# A helical minibinder against a DUF2218 protein

Target, a DUF2218 domain-containing protein from Actinomycetes: MIESVATVTTDRPERYLKQLVSHLGREVDAEQSEDGHSGALIFSSGNCALSAEPGMLRLTARAQDDERLAAVETVVARHLVRFGEKDALVVVWSAAMEV

Starting binder, 91 residues long: SLEELEEEYEEEGREGVELLQEPADFLELHMMKRPSNGIATPIEKLIKATEEALRDPVYRRFTYKVRSLKEQLEAVLERGKREIAAEEAQQ

Folding the sequences together gives this model.
């Protein structure tokens, strides 16, 4: 199992977390905590944990190998950047680490 | 006016790009949930639609977005085929 992390600077992290869960959750399994500060997107190739923290949205992508990890990273980042186009959201993933 | 006609063309192209983007996102997410040969054909048809759009003057101001959409669909198809093949090899 390997993971990578992206920290997305925003003053609206809970809003983007909810937007990711509600829109992608139409087609993939998705979860959101009762307080709206954490969530998850579950794919066949891996998953992405979501954490709304002060001033940022933390994305933690996990998969079994580099190819599957890249697929998770790409799909999550593409949708988030599209939702946050007016806010010019930037998603930069860390180097993959074994966990 | 000429300016009004150009704005109308731009709006038509923008709407056309959205009509391609929505099914592409759906097919991408479906393949990410469960890789399937059954949705490979719809993906291939949508790729052909992006190729036709690249030749259509309606999209001349959206060439970058249409090309990016085609690349998205090609990546989805290739990753899906590799995932299906890997699962079959595990059998």
């Amino acid at each position: 199992m390997i993971e990578s992390v992206a920290t997305v600077t925003t003053d609206r992290p809970e809003r983007y977390l909810k937007q990711l869960v509600s829109h992608l959750g139409r087609e993939v399994d998705a979860e959101q905590s009762e307080d709206g500060h954490s969530g998850a997107l579950i794919f066949s190739s891996g998953n992405c944990a979501l954490s709304a923290e002060p001033g940022m949205l933390r994305l933690t992508a996990r998969a079994q190998d580099d190819e599957r990890l890249a697929a998770v990273e790409t799909v999550v980042a593409r949708h988030l950047v599209r939702f946050g186009e007016k806010d010019a959201l930037v998603v930069v993933w860390s180097a993959a680490m074994e966990v | 006016s000429l300016e009004e006609l150009e704005e109308e063309y731009e709006e038509e192209g923008r709407e056309g790009v959205e009509l391609l983007q929505e099914p592409a996102d759906f097919l991408e997410l479906h393949m990410m949930k469960r890789p399937s040969n059954g949705i490979a054909t719809p993906i291939e048809k949508l790729i052909k639609a992006t190729e036709e759009a690249l030749r259509d003057p309606v999209y001349r101001r959206f060439t970058y977005k249409v090309r990016s959409l085609k690349e998205q669909l090609e990546a989805v198809l290739e990753r899906g085929k590799r995932e299906i093949a890997a699962e079959e090899a595990q059998q």

The target's site combined a nonpolar patch (L24, V28, F43, A71, V72 and V75) with a charged border: acidic E27 and E67, and basic R68, R78 and R82. Binder helix 1 laid L29 and M32 on the patch and paired D25 and E28 with arginines, while helix 3 met the target between E67 and R78. All structures here were modeled, so every effect on binding is a prediction rather than a measurement.

Each round mutated the best design so far, called the parent.

## Helix 1 and the nonpolar patch

Round 1 combined M32Q, K33H and E83W, and predicted affinity fell sharply. In the parent, binder M32 nestled against target F43, A71, V72 and V75, its backbone hydrogen-bonded to S44. Binder K33 touched target V28, and E83 formed a salt bridge with target R68. The variant could not be placed reliably. A polar amide in a nonpolar pocket was a plausible cause, but the other mutations may have shared the blame.

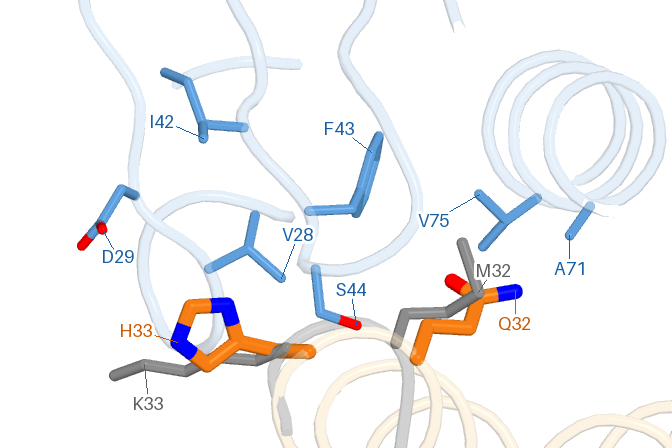
M32Q and K33H overlaid on the parent's pose near target V28, F43 and V75, with old side chains gray, new ones orange and target residues blue. Each close-up shows one of several predicted models, with close polar atoms joined by dashes; some don't hold up in repeat predictions, and the text doesn't count them.

In round 2, F26K brought a predicted gain and became the parent. Lysine lay against target E27 as phenylalanine had, and binder H30 gained a hydrogen bond to the same glutamate. A positive side chain probably suited this acidic neighbor better than an aromatic ring, even without forming a salt bridge.

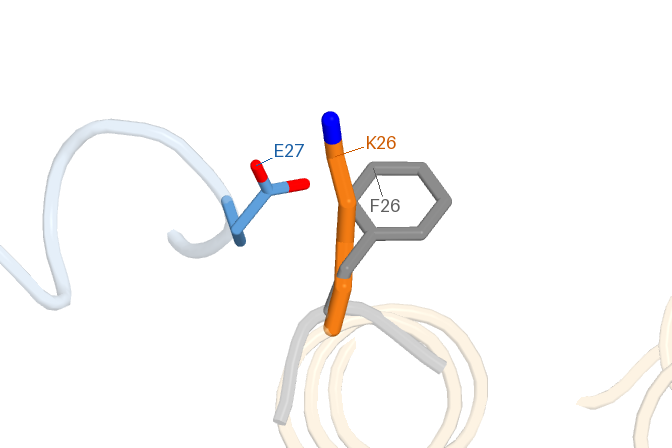
F26K beside target E27.

Round 3 tried K26F, M32L and N37Q, a set expected to hurt binding badly. No dependable pose emerged. The reversion undid the improvement beside target E27, while binder N37, on helix 2, had no lasting contact to lose. Branched leucine may have fitted against target F43 and V72 less well than flexible methionine, though its effect was not isolated.

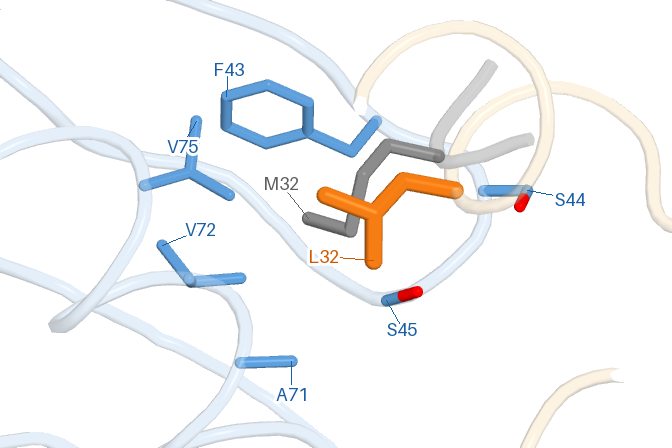
M32L among target F43, A71, V72 and V75.

L29V, alone in round 4, was predicted to destabilize the complex greatly. Binder L29 had rested on target L24, E27 and V28, and with valine the binding mode became uncertain. Valine is also nonpolar, but it is shorter and less favorable in a helix, so reach or helical stability probably mattered.

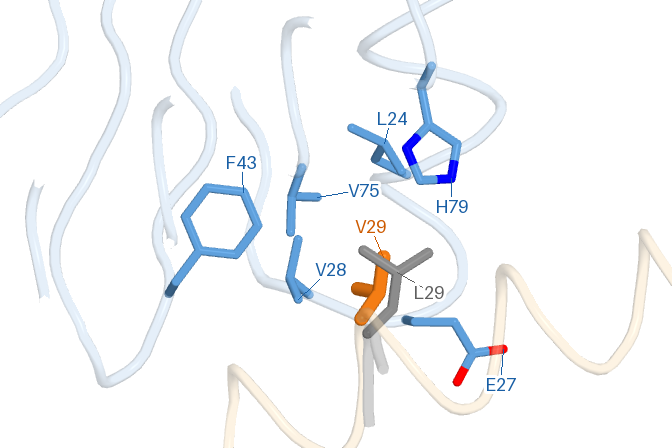
L29V near target L24, E27 and V28.

Round 5 paired L29H with M31E, for a large predicted loss. The model found no convincing placement. Since binder M31 had only grazed target S44, suspicion fell mainly on the polar histidine facing target L24 and V28, although the new glutamate could have contributed.

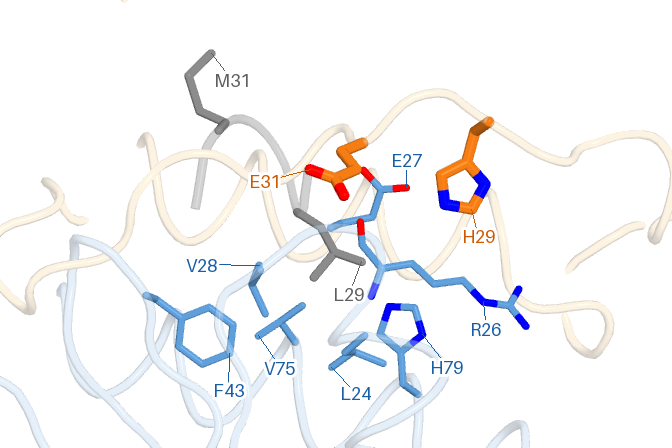
L29H and M31E superimposed on the parent's pose, with target L24, E27, V28 and F43.

## Helix 1 and the charged border

With D25G in round 6, predicted affinity decreased steeply. Binder D25 had leaned on target H79 and formed a salt bridge with target R82. Glycine has no side chain for either role and tends to loosen helices, and either effect could explain why the variant had no clear pose.

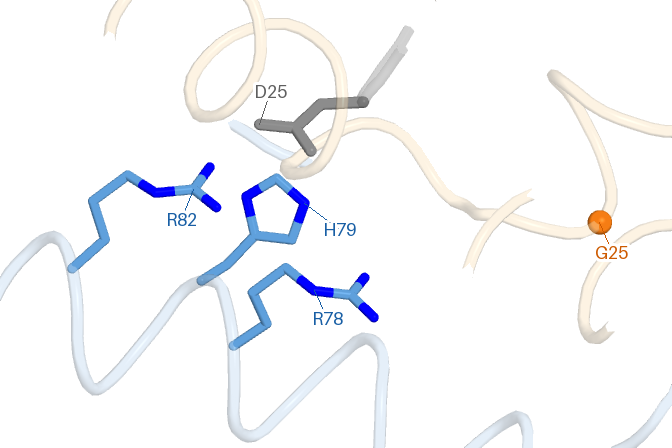
D25G laid over the parent's pose, near target R78, H79 and R82.

Round 7 introduced E28I, and predicted affinity fell far below the parent's. Binder E28 had made both a nonpolar contact with target V75 and a salt bridge with R78. The variant's position was unresolved, but isoleucine could in principle supply only the first, which suggested that the carboxylate mattered.

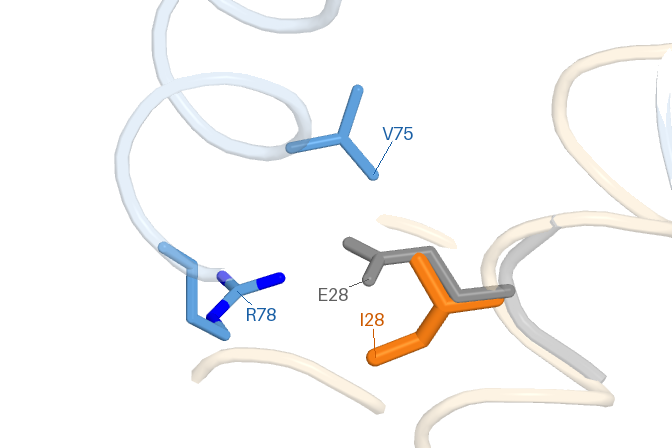
E28I overlaid on the parent's pose beside target V75 and R78.

H30R, in round 8, was predicted to stabilize the complex and was carried forward. The histidine's hydrogen bond to target E27 gave way to a salt bridge. Arginine is longer and stays charged at neutral pH, which likely made it a better partner for the glutamate.

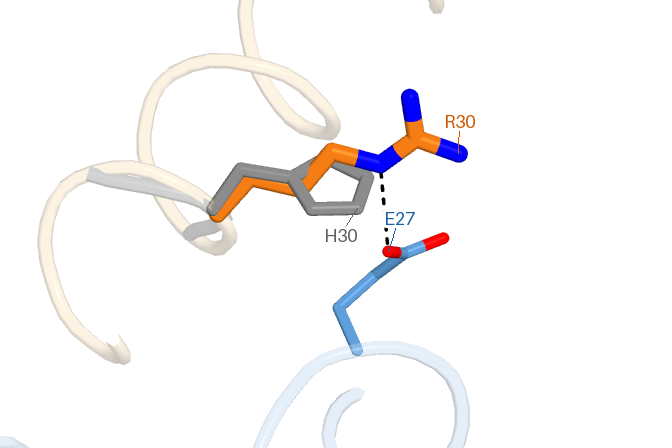
H30R next to target E27.

Round 9 brought R30Y, M32T and Q72W together, and predicted affinity decreased greatly. The mutations removed the charge paired with target E27, shortened the side chain in the nonpolar pocket, and put a bulky ring where glutamine had touched target R78. Without a trustworthy pose or separate variants, the loss could not be divided among them.

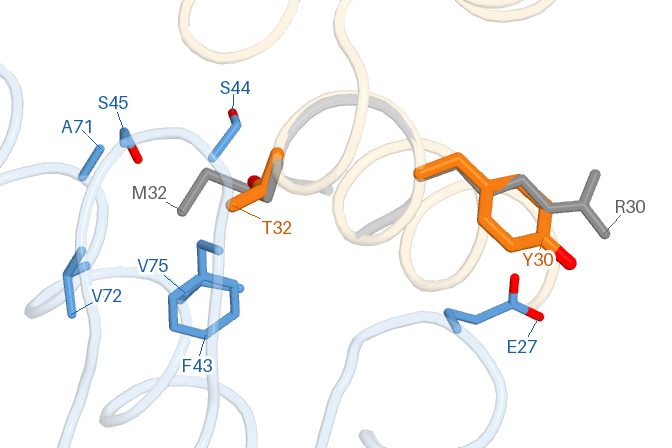
M32T and R30Y set on the parent's pose, with target E27, F43, V72 and V75.

## Helix 3 and its neighbors on helix 1

In round 10, A75E and R82K gave a predicted gain, and both passed into the parent. Binder A75 had made no persistent contact, whereas E75 formed a salt bridge with target R78. Binder K82 kept the bridge that arginine had made to target E67. Elsewhere, target H79 gained a hydrogen bond from binder E28 and contact with L29, and binder R79 reached target A70. The added charge pair was an appealing explanation, but neither mutation was tried alone.

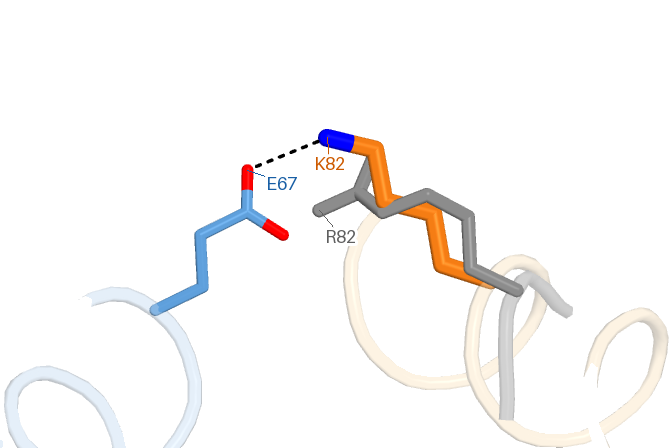
Binder R82K beside target E67.

Round 11 tested R79Y, which was expected to hurt binding severely. Binder R79 had lain across target A70 and A71, and the tyrosine variant could not be positioned with confidence. Those contacts alone did not explain so large an effect.

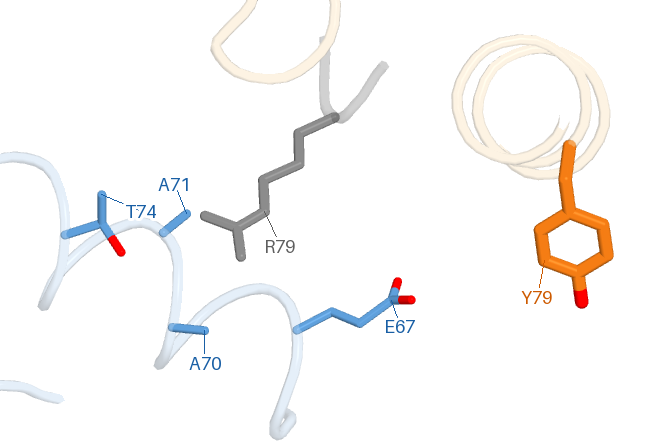
R79Y superimposed on the parent's pose, near target E67, A70, A71 and T74.

Round 12 combined R30L, R79Y and Q90R; predicted affinity rose, and all three were kept. Binder Y79 now touched target A71 and S45 and hydrogen-bonded to the serine. L30 rested against target E27 in place of arginine's salt bridge, while position 90 made no regular contact before or after. Binder L29 lost its contact with target H79, and K33 lost a salt bridge to target D29. Given round 11, the tyrosine's effect apparently depended on its companions, for reasons the contacts did not reveal.

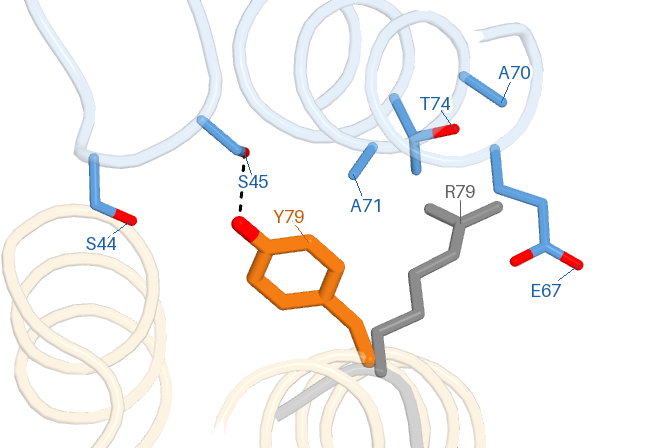
R79Y with target S44, S45, A70 and A71.

E28L, M31H and Q72E made up round 13 and produced a large predicted loss. Binder L28 merely brushed target R78, giving up glutamate's salt bridge there, its hydrogen bond to H79 and its contact with V75. H31 lost methionine's faint contact with target S44. Binder E72 settled against target T74, V75 and R78 and bridged to the arginine, while binder E75 exchanged its own R78 bridge for a hydrogen bond to T74. New links from binder K65 to target E85 and from Y79 to the S45 backbone did not compensate. Round 7 made the removal of E28 the likeliest cause.

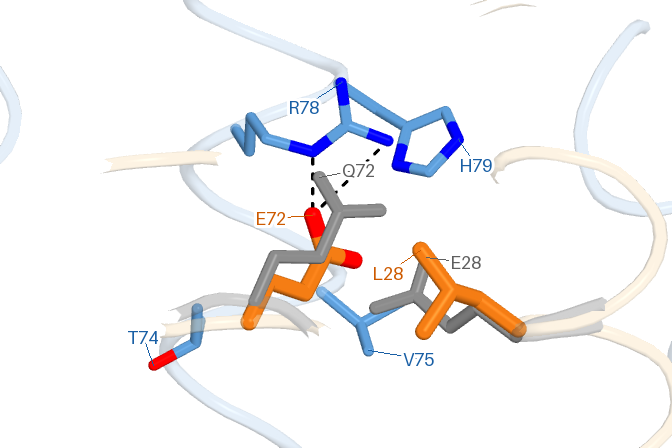
Q72E and E28L near target T74, V75, R78 and H79, with the parent laid onto the new pose.

In round 14, Y79F was predicted to destabilize the complex substantially. Phenylalanine lacked the hydroxyl for bonding to target S45, and its ring no longer stayed against S45 or A71. The binder shifted, and L30 left target E27. In this parent, the hydroxyl seemed to help hold the whole binder in position.

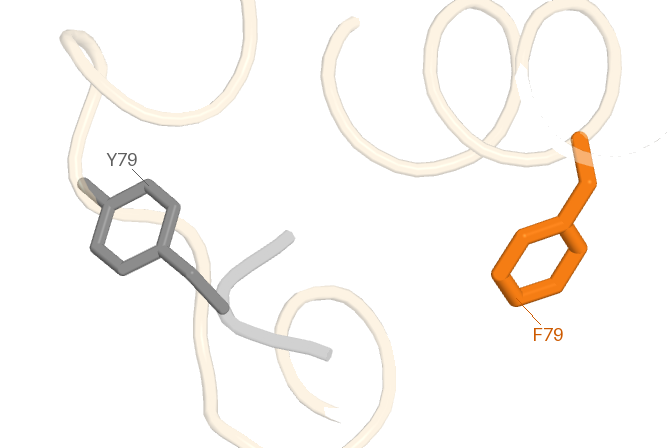
Y79F, with the parent overlaid on the new pose.

## Salt bridges to the target's arginines

Round 15 tried D25E, K26R and E75K, and predicted affinity fell steeply. No reliable arrangement was found. The first two mutations kept their charges but altered reach and shape, at target H79 and R82 and at E27 respectively. E75K reversed a charge that had paired with target R78, so repulsion was a reasonable, though unisolated, explanation.

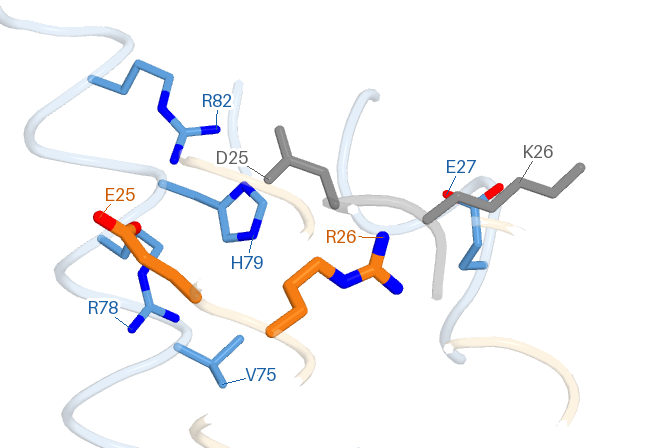
D25E and K26R placed on the parent's pose, with target E27, R78, H79 and R82.

With E83Y in round 16, predicted affinity decreased. The salt bridge to target R68 was replaced by glancing contacts with R68 and S44, and binder Y79 lost its hydrogen bond to S45. The neutral ring appeared to be a poor substitute for the acid and may also have disturbed its neighbor.

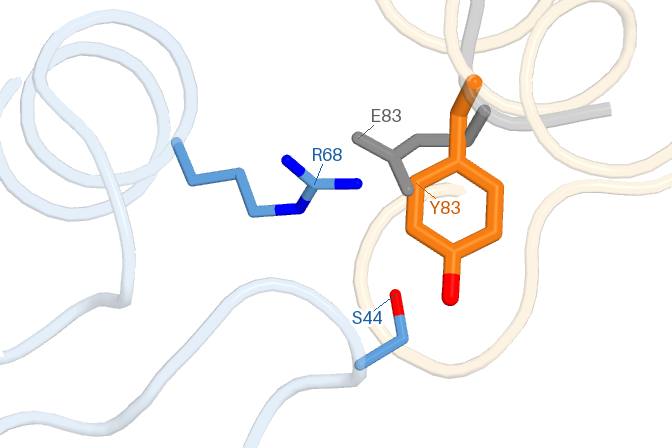
E83Y near target S44 and R68.

## The whole interface

The best design came from round 12 and carried F26K, H30L, A75E, R79Y, R82K and Q90R relative to the start. Its predicted affinity was far higher than the starting binder's, and its interface was modeled with confidence.

Final binder: SLEELEEEYEEEGREGVELLQEPADKLELLMMKRPSNGIATPIEKLIKATEEALRDPVYRRFTYKVRSLKEQLEEVLEYGKKEIAAEEARQ

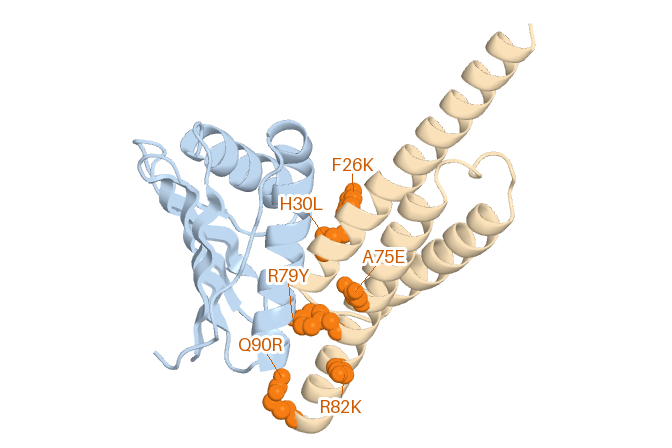
The final complex, with the target pale blue, the binder pale orange and side chains that differ from the start as orange spheres.

The predictions favored a nonpolar center on binder helix 1, with L29 against target L24 and V28, and M32 against F43, A71, V72 and V75. The case for leucine was more direct, because M32 was only ever changed alongside other residues.

Around that center, they favored acids facing the target's arginines: binder D25 for R82, E28 and E75 for R78, and E83 for R68. Single mutations supported D25, E28 and E83. Beside target E27, lysine outperformed phenylalanine at binder position 26 and arginine outperformed histidine at 30, although leucine also served there in combination. Either lysine or arginine at binder position 82 paired with target E67. Tyrosine at binder position 79 was favored only in the company of L30 and R90, and there it depended on its hydroxyl, which bonded to target S45.

The predictions argued against shortening the central nonpolar side chains or making them polar, against neutralizing or reversing the paired acids, and against assuming that a small change such as L29V or Y79F would be harmless.